The target is a PEGA domain-containing protein from Bacteria, and the sequence shown may be one domain of a longer chain. The binder is a minibinder of 93 residues.

Target sequence: MEFFTVSCLRRGRVSVDGLYQGENKTGGTLKVFQCRAGLHDVSLECKIGQKCREMTQRVLISGTNAIVPLVIGFVCEVQDGSDLERH

The site combines strand residues (S7, Q57 to V59, L70 to F74) with loop residues (among them C8, K25, G28, L30, V32 and S62 to P69). Much of it is nonpolar, notably the run from A66 to V71, while K25 supplies a positive charge and N65 a polar side chain. In the starting design, helices 2 and 3 and the loops beside them cover this surface.

Starting binder sequence: SEAKIIAEILKFLSKMHLDYLKYFKNSLKKRGFSPKELRKLFIQLIKNYRNVSISEKEKKKVVKLIKKLSKKGIKKLEKAFVKKVEKMEKANQ

The predicted pose of the binder on its target:
Amino acid sequence: MEFFTVSCLRRGRVSVDGLYQGENKTGGTLKVFQCRAGLHDVSLECKIGQKCREMTQRVLISGTNAIVPLVIGFVCEVQDGSDLERH
Amino acid sequence: SEAKIIAEILKFLSKMHLDYLKYFKNSLKKRGFSPKELRKLFIQLIKNYRNVSISEKEKKKVVKLIKKLSKKGIKKLEKAFVKKVEKMEKANQ
């Protein structure tokens, strides 16, 4: 049994091998997902207003535990996200 | 010196997503870990962070730095890490 999280600046819907698993965050707390060891397609669907963007990474998931889950990072940019500034 | 090594490790770790750093910090605060356990956990933290912006070469360098720390040094790293993440959390509010 392997453990992973999905990292993004935005909240999104996580699927593993096409099956919905939940959102990457709940109330500001990362959700830890479980799967079998092996190669998986991990997808994140981010909604920003009415736009929907889905990104997929094919990831070998192994060597994990509940203390140090694998982090699978996505960049959830709006199409004009280059205009966002943070201070 | 070990202080420089700890600072370099923390600089690398600060590149990680804050939510992941918070998760690991909270895990560290739930119970005490021996220096041997902490070394393993910090190495796993680096190996299990997959982000295209961070090279495998850089990860390997930081893993080597963690392996160089004494038992006292790894405990200092833990304390400094927790403090750094808490500071990052406040700055993000």

Every structure and every effect described here is computed from models of the complex; none is measured at the bench, and whether any of these designs binds is unknown. Each variant is built on the incumbent, the best design so far, and replaces it only if it is predicted to be better.

The first variant carries Q44->Y on helix 3 and Y49->M in the loop that follows. In the incumbent, Q44 hydrogen-bonds to target N65 and packs against V68, while Y49 packs against V71. Record — substitution set Q44->Y, Y49->M; standing against the incumbent: predicted to underperform it. Neither new side chain is placed with confidence, so no new contacts can be read. Loss of the polar partner for N65 may contribute, but the two edits cannot be separated. The incumbent stays.

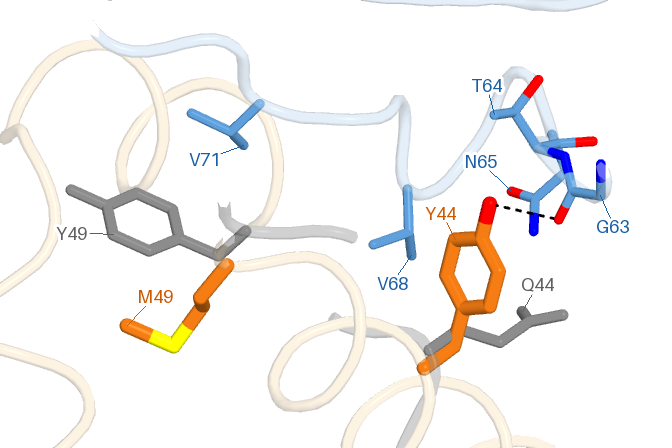
Q44->Y and Y49->M near target residues G63, T64, N65, V68 and V71, with the old side chains gray, the new ones orange and the target's residues blue. These views use one predicted model apiece and draw its polar contacts as dashes; the text counts only contacts that most of the models share.

The next variant has one edit, H17->S, in the loop before helix 2. H17 packs against target S7 and C8, and its side chain hydrogen-bonds to the backbone of C8. With H17->S, predicted binding improves, and S17 is carried forward. The smaller S17 shows no steady contact with the target, so the contacts do not explain the gain.

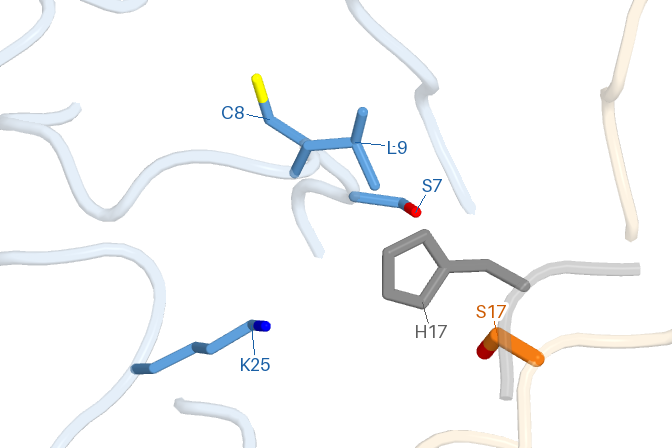
H17->S near target residues S7, C8, L9 and K25.

Next come Y23->M on helix 2 and R50->F in the loop after helix 3. Y23 packs against V32, A66 and P69, and its side chain hydrogen-bonds to the backbone of A66. R50 packs against V59 and L70 and pairs backbone to backbone with V71. Under Y23->M and R50->F, the predicted affinity of this binder moves downward, and the incumbent stays. The new side chains have no reliable placement. M23 cannot replace the hydrogen bond of the tyrosine hydroxyl, a plausible cost, though R50->F may matter as much.

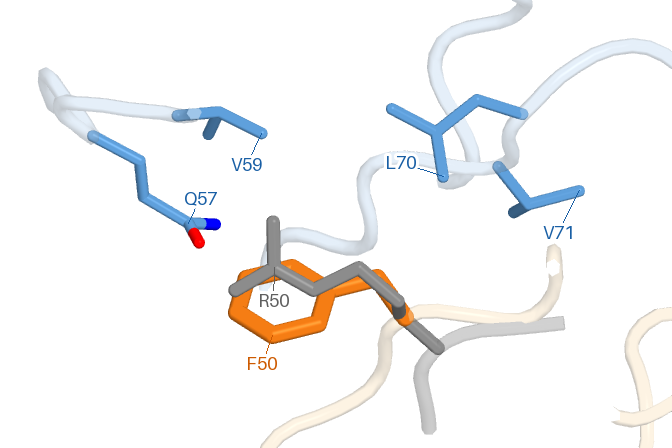
R50->F near target residues Q57, V59, L70 and V71.

Another pair is Y20->D on helix 2 and N48->Y on helix 3. Y20 packs against P69 and V71, with a side-chain hydrogen bond to the backbone of P69. N48 packs against V68 and L70, hydrogen-bonds through its side chain to the backbone of V68, and pairs backbone to backbone with V71. Y20->D and N48->Y, when placed in the incumbent, shift predicted binding to the target unfavorably, and by a large margin. The incumbent is kept. The model offers no trustworthy pose for either residue; a charged D20 beside nonpolar P69 and V71 is a likely problem, but the share of each edit is unknown.

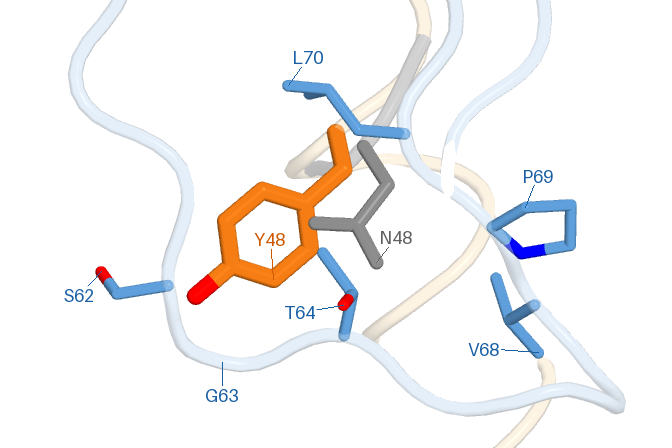
N48->Y, laid onto the earlier design's pose, near target residues S62, G63, T64, V68, P69 and L70.

Helix 2 changes again with D19->E and Y20->V. D19 forms a salt bridge with target K25 and packs against L30; Y20 has the P69 and V71 contacts just described. Record — substitution set D19->E, Y20->V; standing against the incumbent: predicted to outperform it. Both edits are carried forward. E19 keeps the salt bridge and packs against G28 as well as L30, while V20 keeps only V71. The longer acid probably suits K25 and its surroundings, and V20 is at least tolerated beside V71, but the pair is not split.

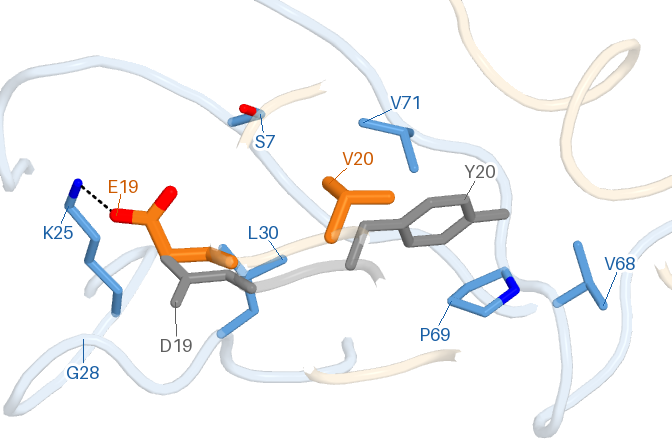
D19->E and Y20->V near target residues S7, K25, G28, L30, V68, P69 and V71.

The following variant joins L45->F on helix 3 to R50->Y. L45 makes only slight contact with V68. R50 hydrogen-bonds to Q57, packs against V59, and pairs through its backbone with V71 and G73. With L45->F and R50->Y, predicted binding weakens, and neither edit is kept. F45 now packs against V68 and Y50 against L70, yet the Q57 hydrogen bond, the V59 contact and the G73 pairing go, as does the Q44 bond to N65. E19 gains a hydrogen bond to S7. The lost polar contacts probably outweigh the added packing.

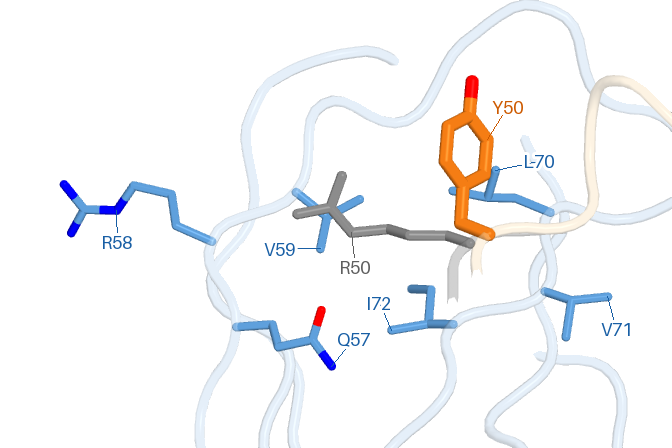
R50->Y near target residues Q57, R58, V59, L70, V71 and I72.

Two nonpolar swaps come next, F24->L on helix 2 and L45->I on helix 3. F24 packs against V68, which L45 only grazes. Under F24->L and L45->I, the predicted affinity of this binder moves sharply downward, and the incumbent stands. No dependable pose emerges for either. L24 is smaller than F24 and lacks its aromatic ring, so weaker cover over V68 is one possible reason.

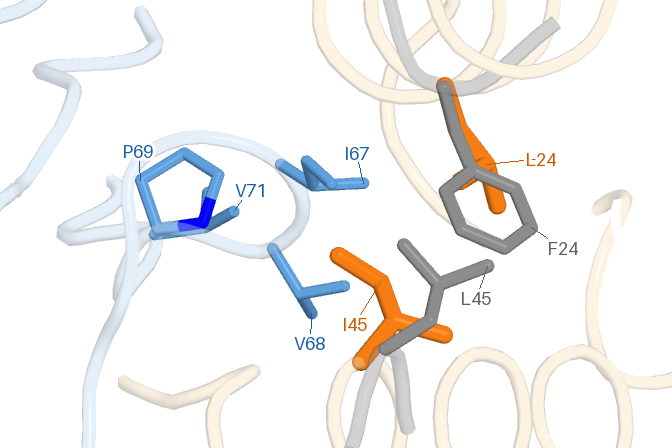
F24->L and L45->I near target residues I67, V68, P69 and V71.

Y23->N and K30->A, both on helix 2, are then combined. Y23 packs against V32 and P69 and hydrogen-bonds to the backbone of A66, whereas K30 has no steady target contact. Y23->N and K30->A, when placed in the incumbent, shift predicted binding to the target very unfavorably. The incumbent remains. Neither N23 nor A30 settles on the target. Loss of the broad tyrosine surface is the likelier cause, since K30 has no steady contact to lose, but this pair alone cannot prove it.

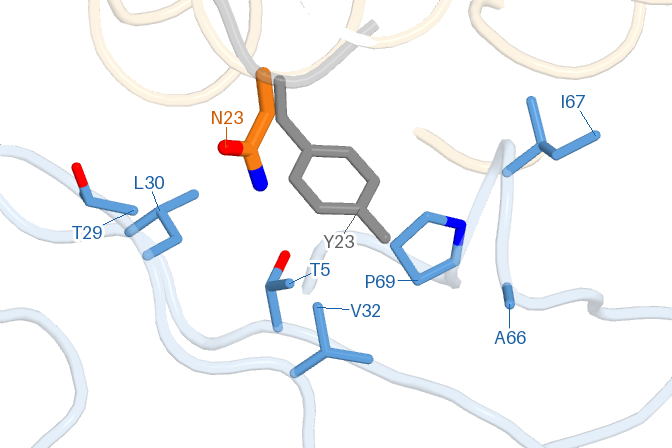
Y23->N near target residues T5, T29, L30, V32, A66, I67 and P69.

L45->P on helix 3 and Y49->L in the adjoining loop form another pair. L45 lies lightly against V68, and Y49 packs against V71. Record — substitution set L45->P, Y49->L; standing against the incumbent: predicted to underperform it by far. The design is not adopted, and its side chains cannot be placed confidently. Proline commonly disrupts helices, so P45 may disturb helix 3 itself, with Y49->L as a possible second cost.

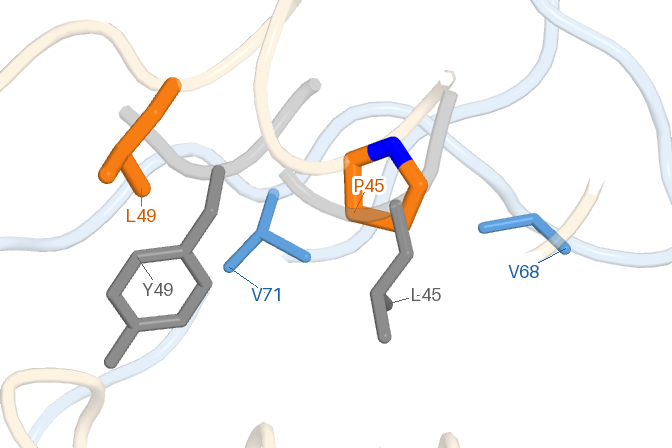
L45->P and Y49->L near target residues V68 and V71.

Y23->N now appears alone, with K30 unchanged. The residue replaced is the same tyrosine, touching V32, P69 and the backbone of A66. With Y23->N, predicted binding weakens greatly, and Y23 stays in the incumbent. N23 again finds no lasting contact. This variant shows that the edit at 23 is enough for a large predicted loss without K30->A, probably because N23 is too small to cover V32 and P69.

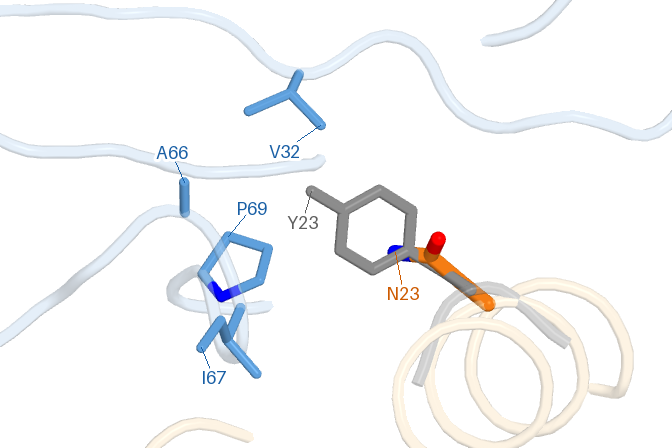
Y23->N near target residues V32, A66, I67 and P69.

The next pair is L45->A and Y49->W. L45 touches V68 only lightly, and Y49 packs against V71. Under L45->A and Y49->W, the predicted affinity of this binder moves downward, and the incumbent is unchanged. A45 still grazes V68 and W49 still packs against V71. Elsewhere, F24 loses V68 and R50 exchanges its hydrogen bond to Q57 for packing on L70, while E19 gains a hydrogen bond to S7. The losses at F24 and R50 may explain the result, though not which edit causes them.

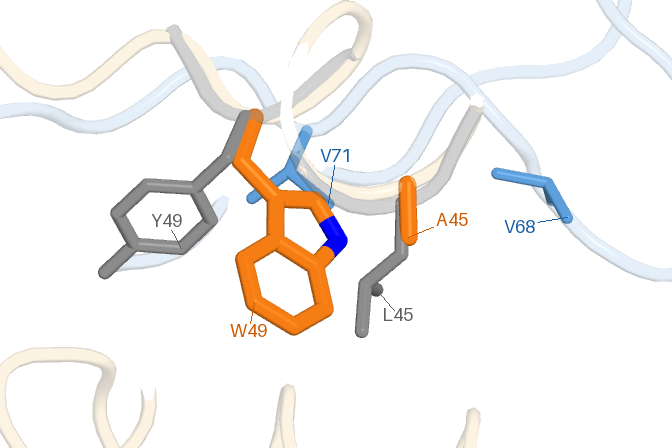
Y49->W and L45->A near target residues V68 and V71.

Position 23 is revisited with Y23->Q alone, again replacing the contacts to V32, P69 and the backbone of A66. Y23->Q, when placed in the incumbent, leaves predicted binding to the target about where it was. Without a gain, the edit is not carried forward. Q23 lies lightly against T5, L30, V32 and P69. Its side chain is longer than that of N, which may let it keep some of the surface that N23 loses.

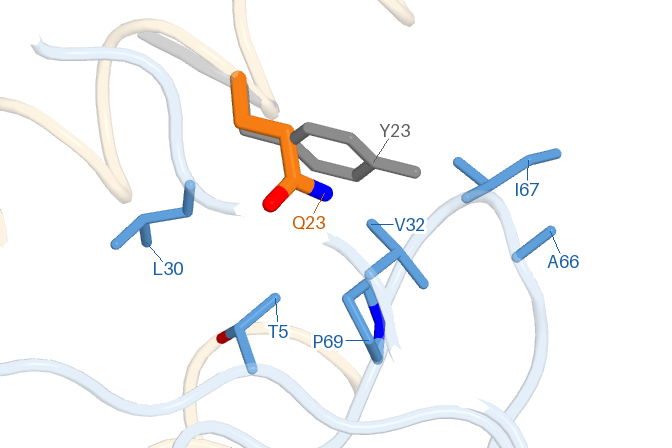
Y23->Q near target residues T5, L30, V32, A66, I67 and P69.

E19->M on helix 2 is joined with L41->F on helix 3. E19 holds the salt bridge with K25 and packs against G28 and L30; L41 packs against I67. Record — substitution set E19->M, L41->F; standing against the incumbent: predicted to underperform it by far. Neither edit is kept. M19 packs against K25, G28, T29 and L30, and F41 reaches both I67 and V68, but F33 loses I67. Since packing at 19 persists, the missing negative charge opposite K25 is the likely cost, with some doubt because L41 changes too.

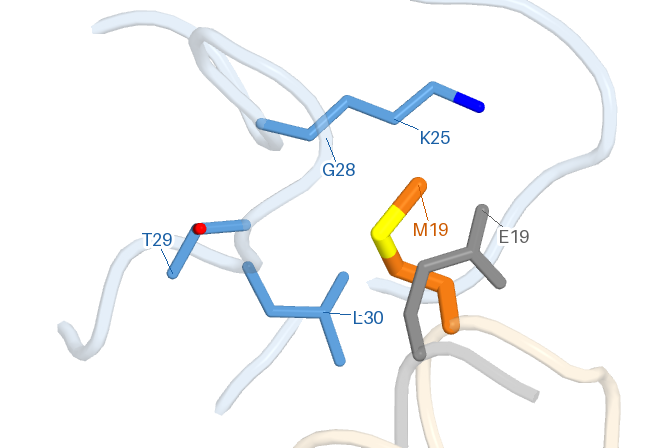
E19->M near target residues K25, G28, T29 and L30.

N48->F on helix 3 and N51->H in the next loop come together. N48 contacts V68 and L70, hydrogen-bonds to the backbone of V68 and pairs with the backbone of V71; N51 only brushes G73. With N48->F and N51->H, predicted binding improves, and both are carried forward. F48 packs against G63, T64 and L70 and keeps the V71 pairing, while H51 packs against G73. The Q44 bond to N65 is lost. The larger side chains probably repay this through added packing, but their contributions are not separated.

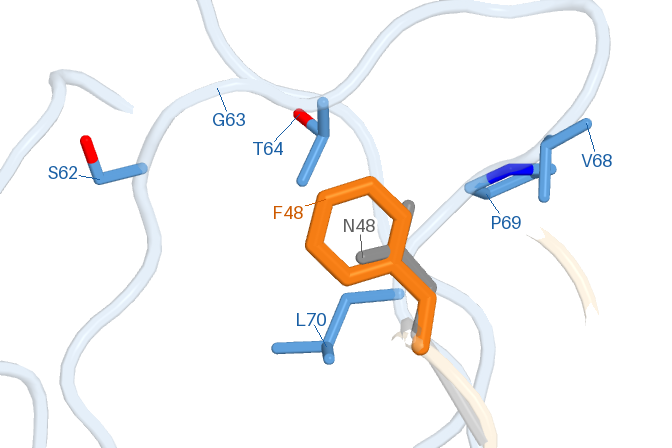
N48->F near target residues S62, G63, T64, V68, P69 and L70.

S17->R in the loop before helix 2 is paired with S27->Q on the helix. S17 now hydrogen-bonds to S7, and S27 barely meets I67. Under S17->R and S27->Q, the predicted affinity of this binder moves upward, so both edits join the incumbent. R17 hydrogen-bonds to the backbones of S7 and F74 and packs against C8. Q27 hydrogen-bonds to the backbones of A66 and I67 and packs against I67. E19 also gains contacts with S7 and C8, and Q44 regains N65. Longer polar side chains probably help by reaching the exposed backbone, though the credit is shared.

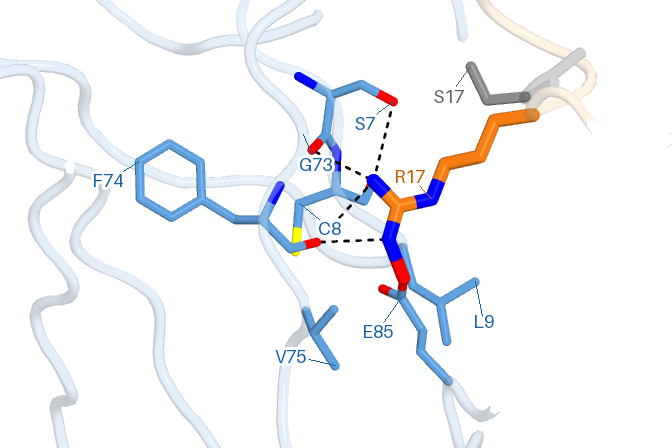
S17->R near target residues S7, C8, L9, G73, F74, V75 and E85.

L45->E is tested alone, replacing the leucine that lightly touches V68. L45->E, when placed in the incumbent, shifts predicted binding to the target very unfavorably, and L45 is retained. The variant's interface is not modelled with confidence. A negative charge beside nonpolar V68 is a likely reason.

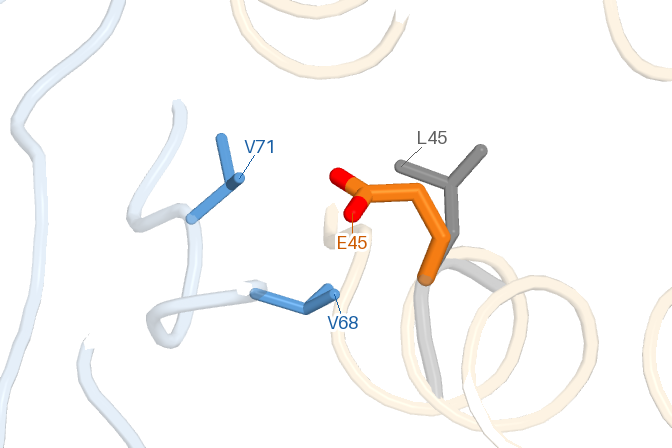
L45->E, laid onto the earlier design's pose, near target residues V68 and V71.

The overall best is therefore the incumbent carrying H17->R, D19->E, Y20->V, S27->Q, N48->F and N51->H relative to the start. It is predicted to be far better than the starting design, with a confidently modelled interface.

Final binder sequence: SEAKIIAEILKFLSKMRLEVLKYFKNQLKKRGFSPKELRKLFIQLIKFYRHVSISEKEKKKVVKLIKKLSKKGIKKLEKAFVKKVEKMEKANQ

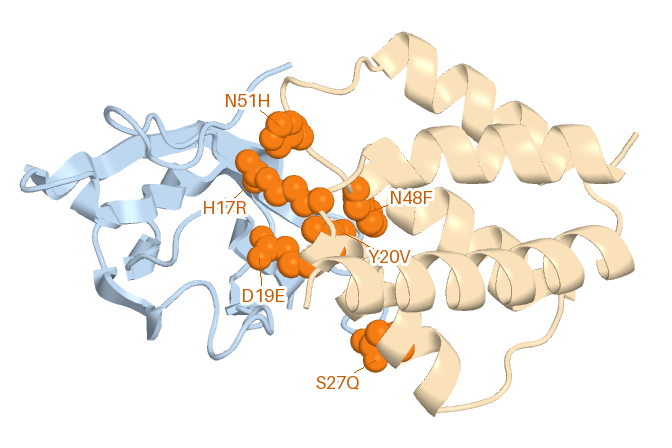
The whole final complex, target pale blue and binder pale orange, with the side chains that differ from the start as orange spheres.

For this target, the predictions favor a negative side chain at 19 facing K25; glutamate serves well, and replacing it with methionine accompanies a large loss. Position 23 needs reach: tyrosine and glutamine rank about equally, while asparagine alone fails badly in the model. Position 45 favors leucine. Glutamate there is clearly disfavored on its own, and F, I, P and A all appear in weaker variants, though always beside another edit. At 48, phenylalanine over G63, T64 and L70 looks favorable, while tyrosine appears only in a poor pair with Y20->D. Long polar side chains at 17 and 27 that reach the target's backbone look promising as a pair, although serine at 17 already improves on histidine. Keeping F24 near V68, Q44 near N65, Y49 on V71 and R50 near Q57 and V59 is the cautious choice, since every variant that changes them ranks lower, but none of these positions is tested alone. What the predictions advise against is charge placed over the nonpolar V68 to V71 stretch, and short side chains where tyrosine 23 spans V32 and P69.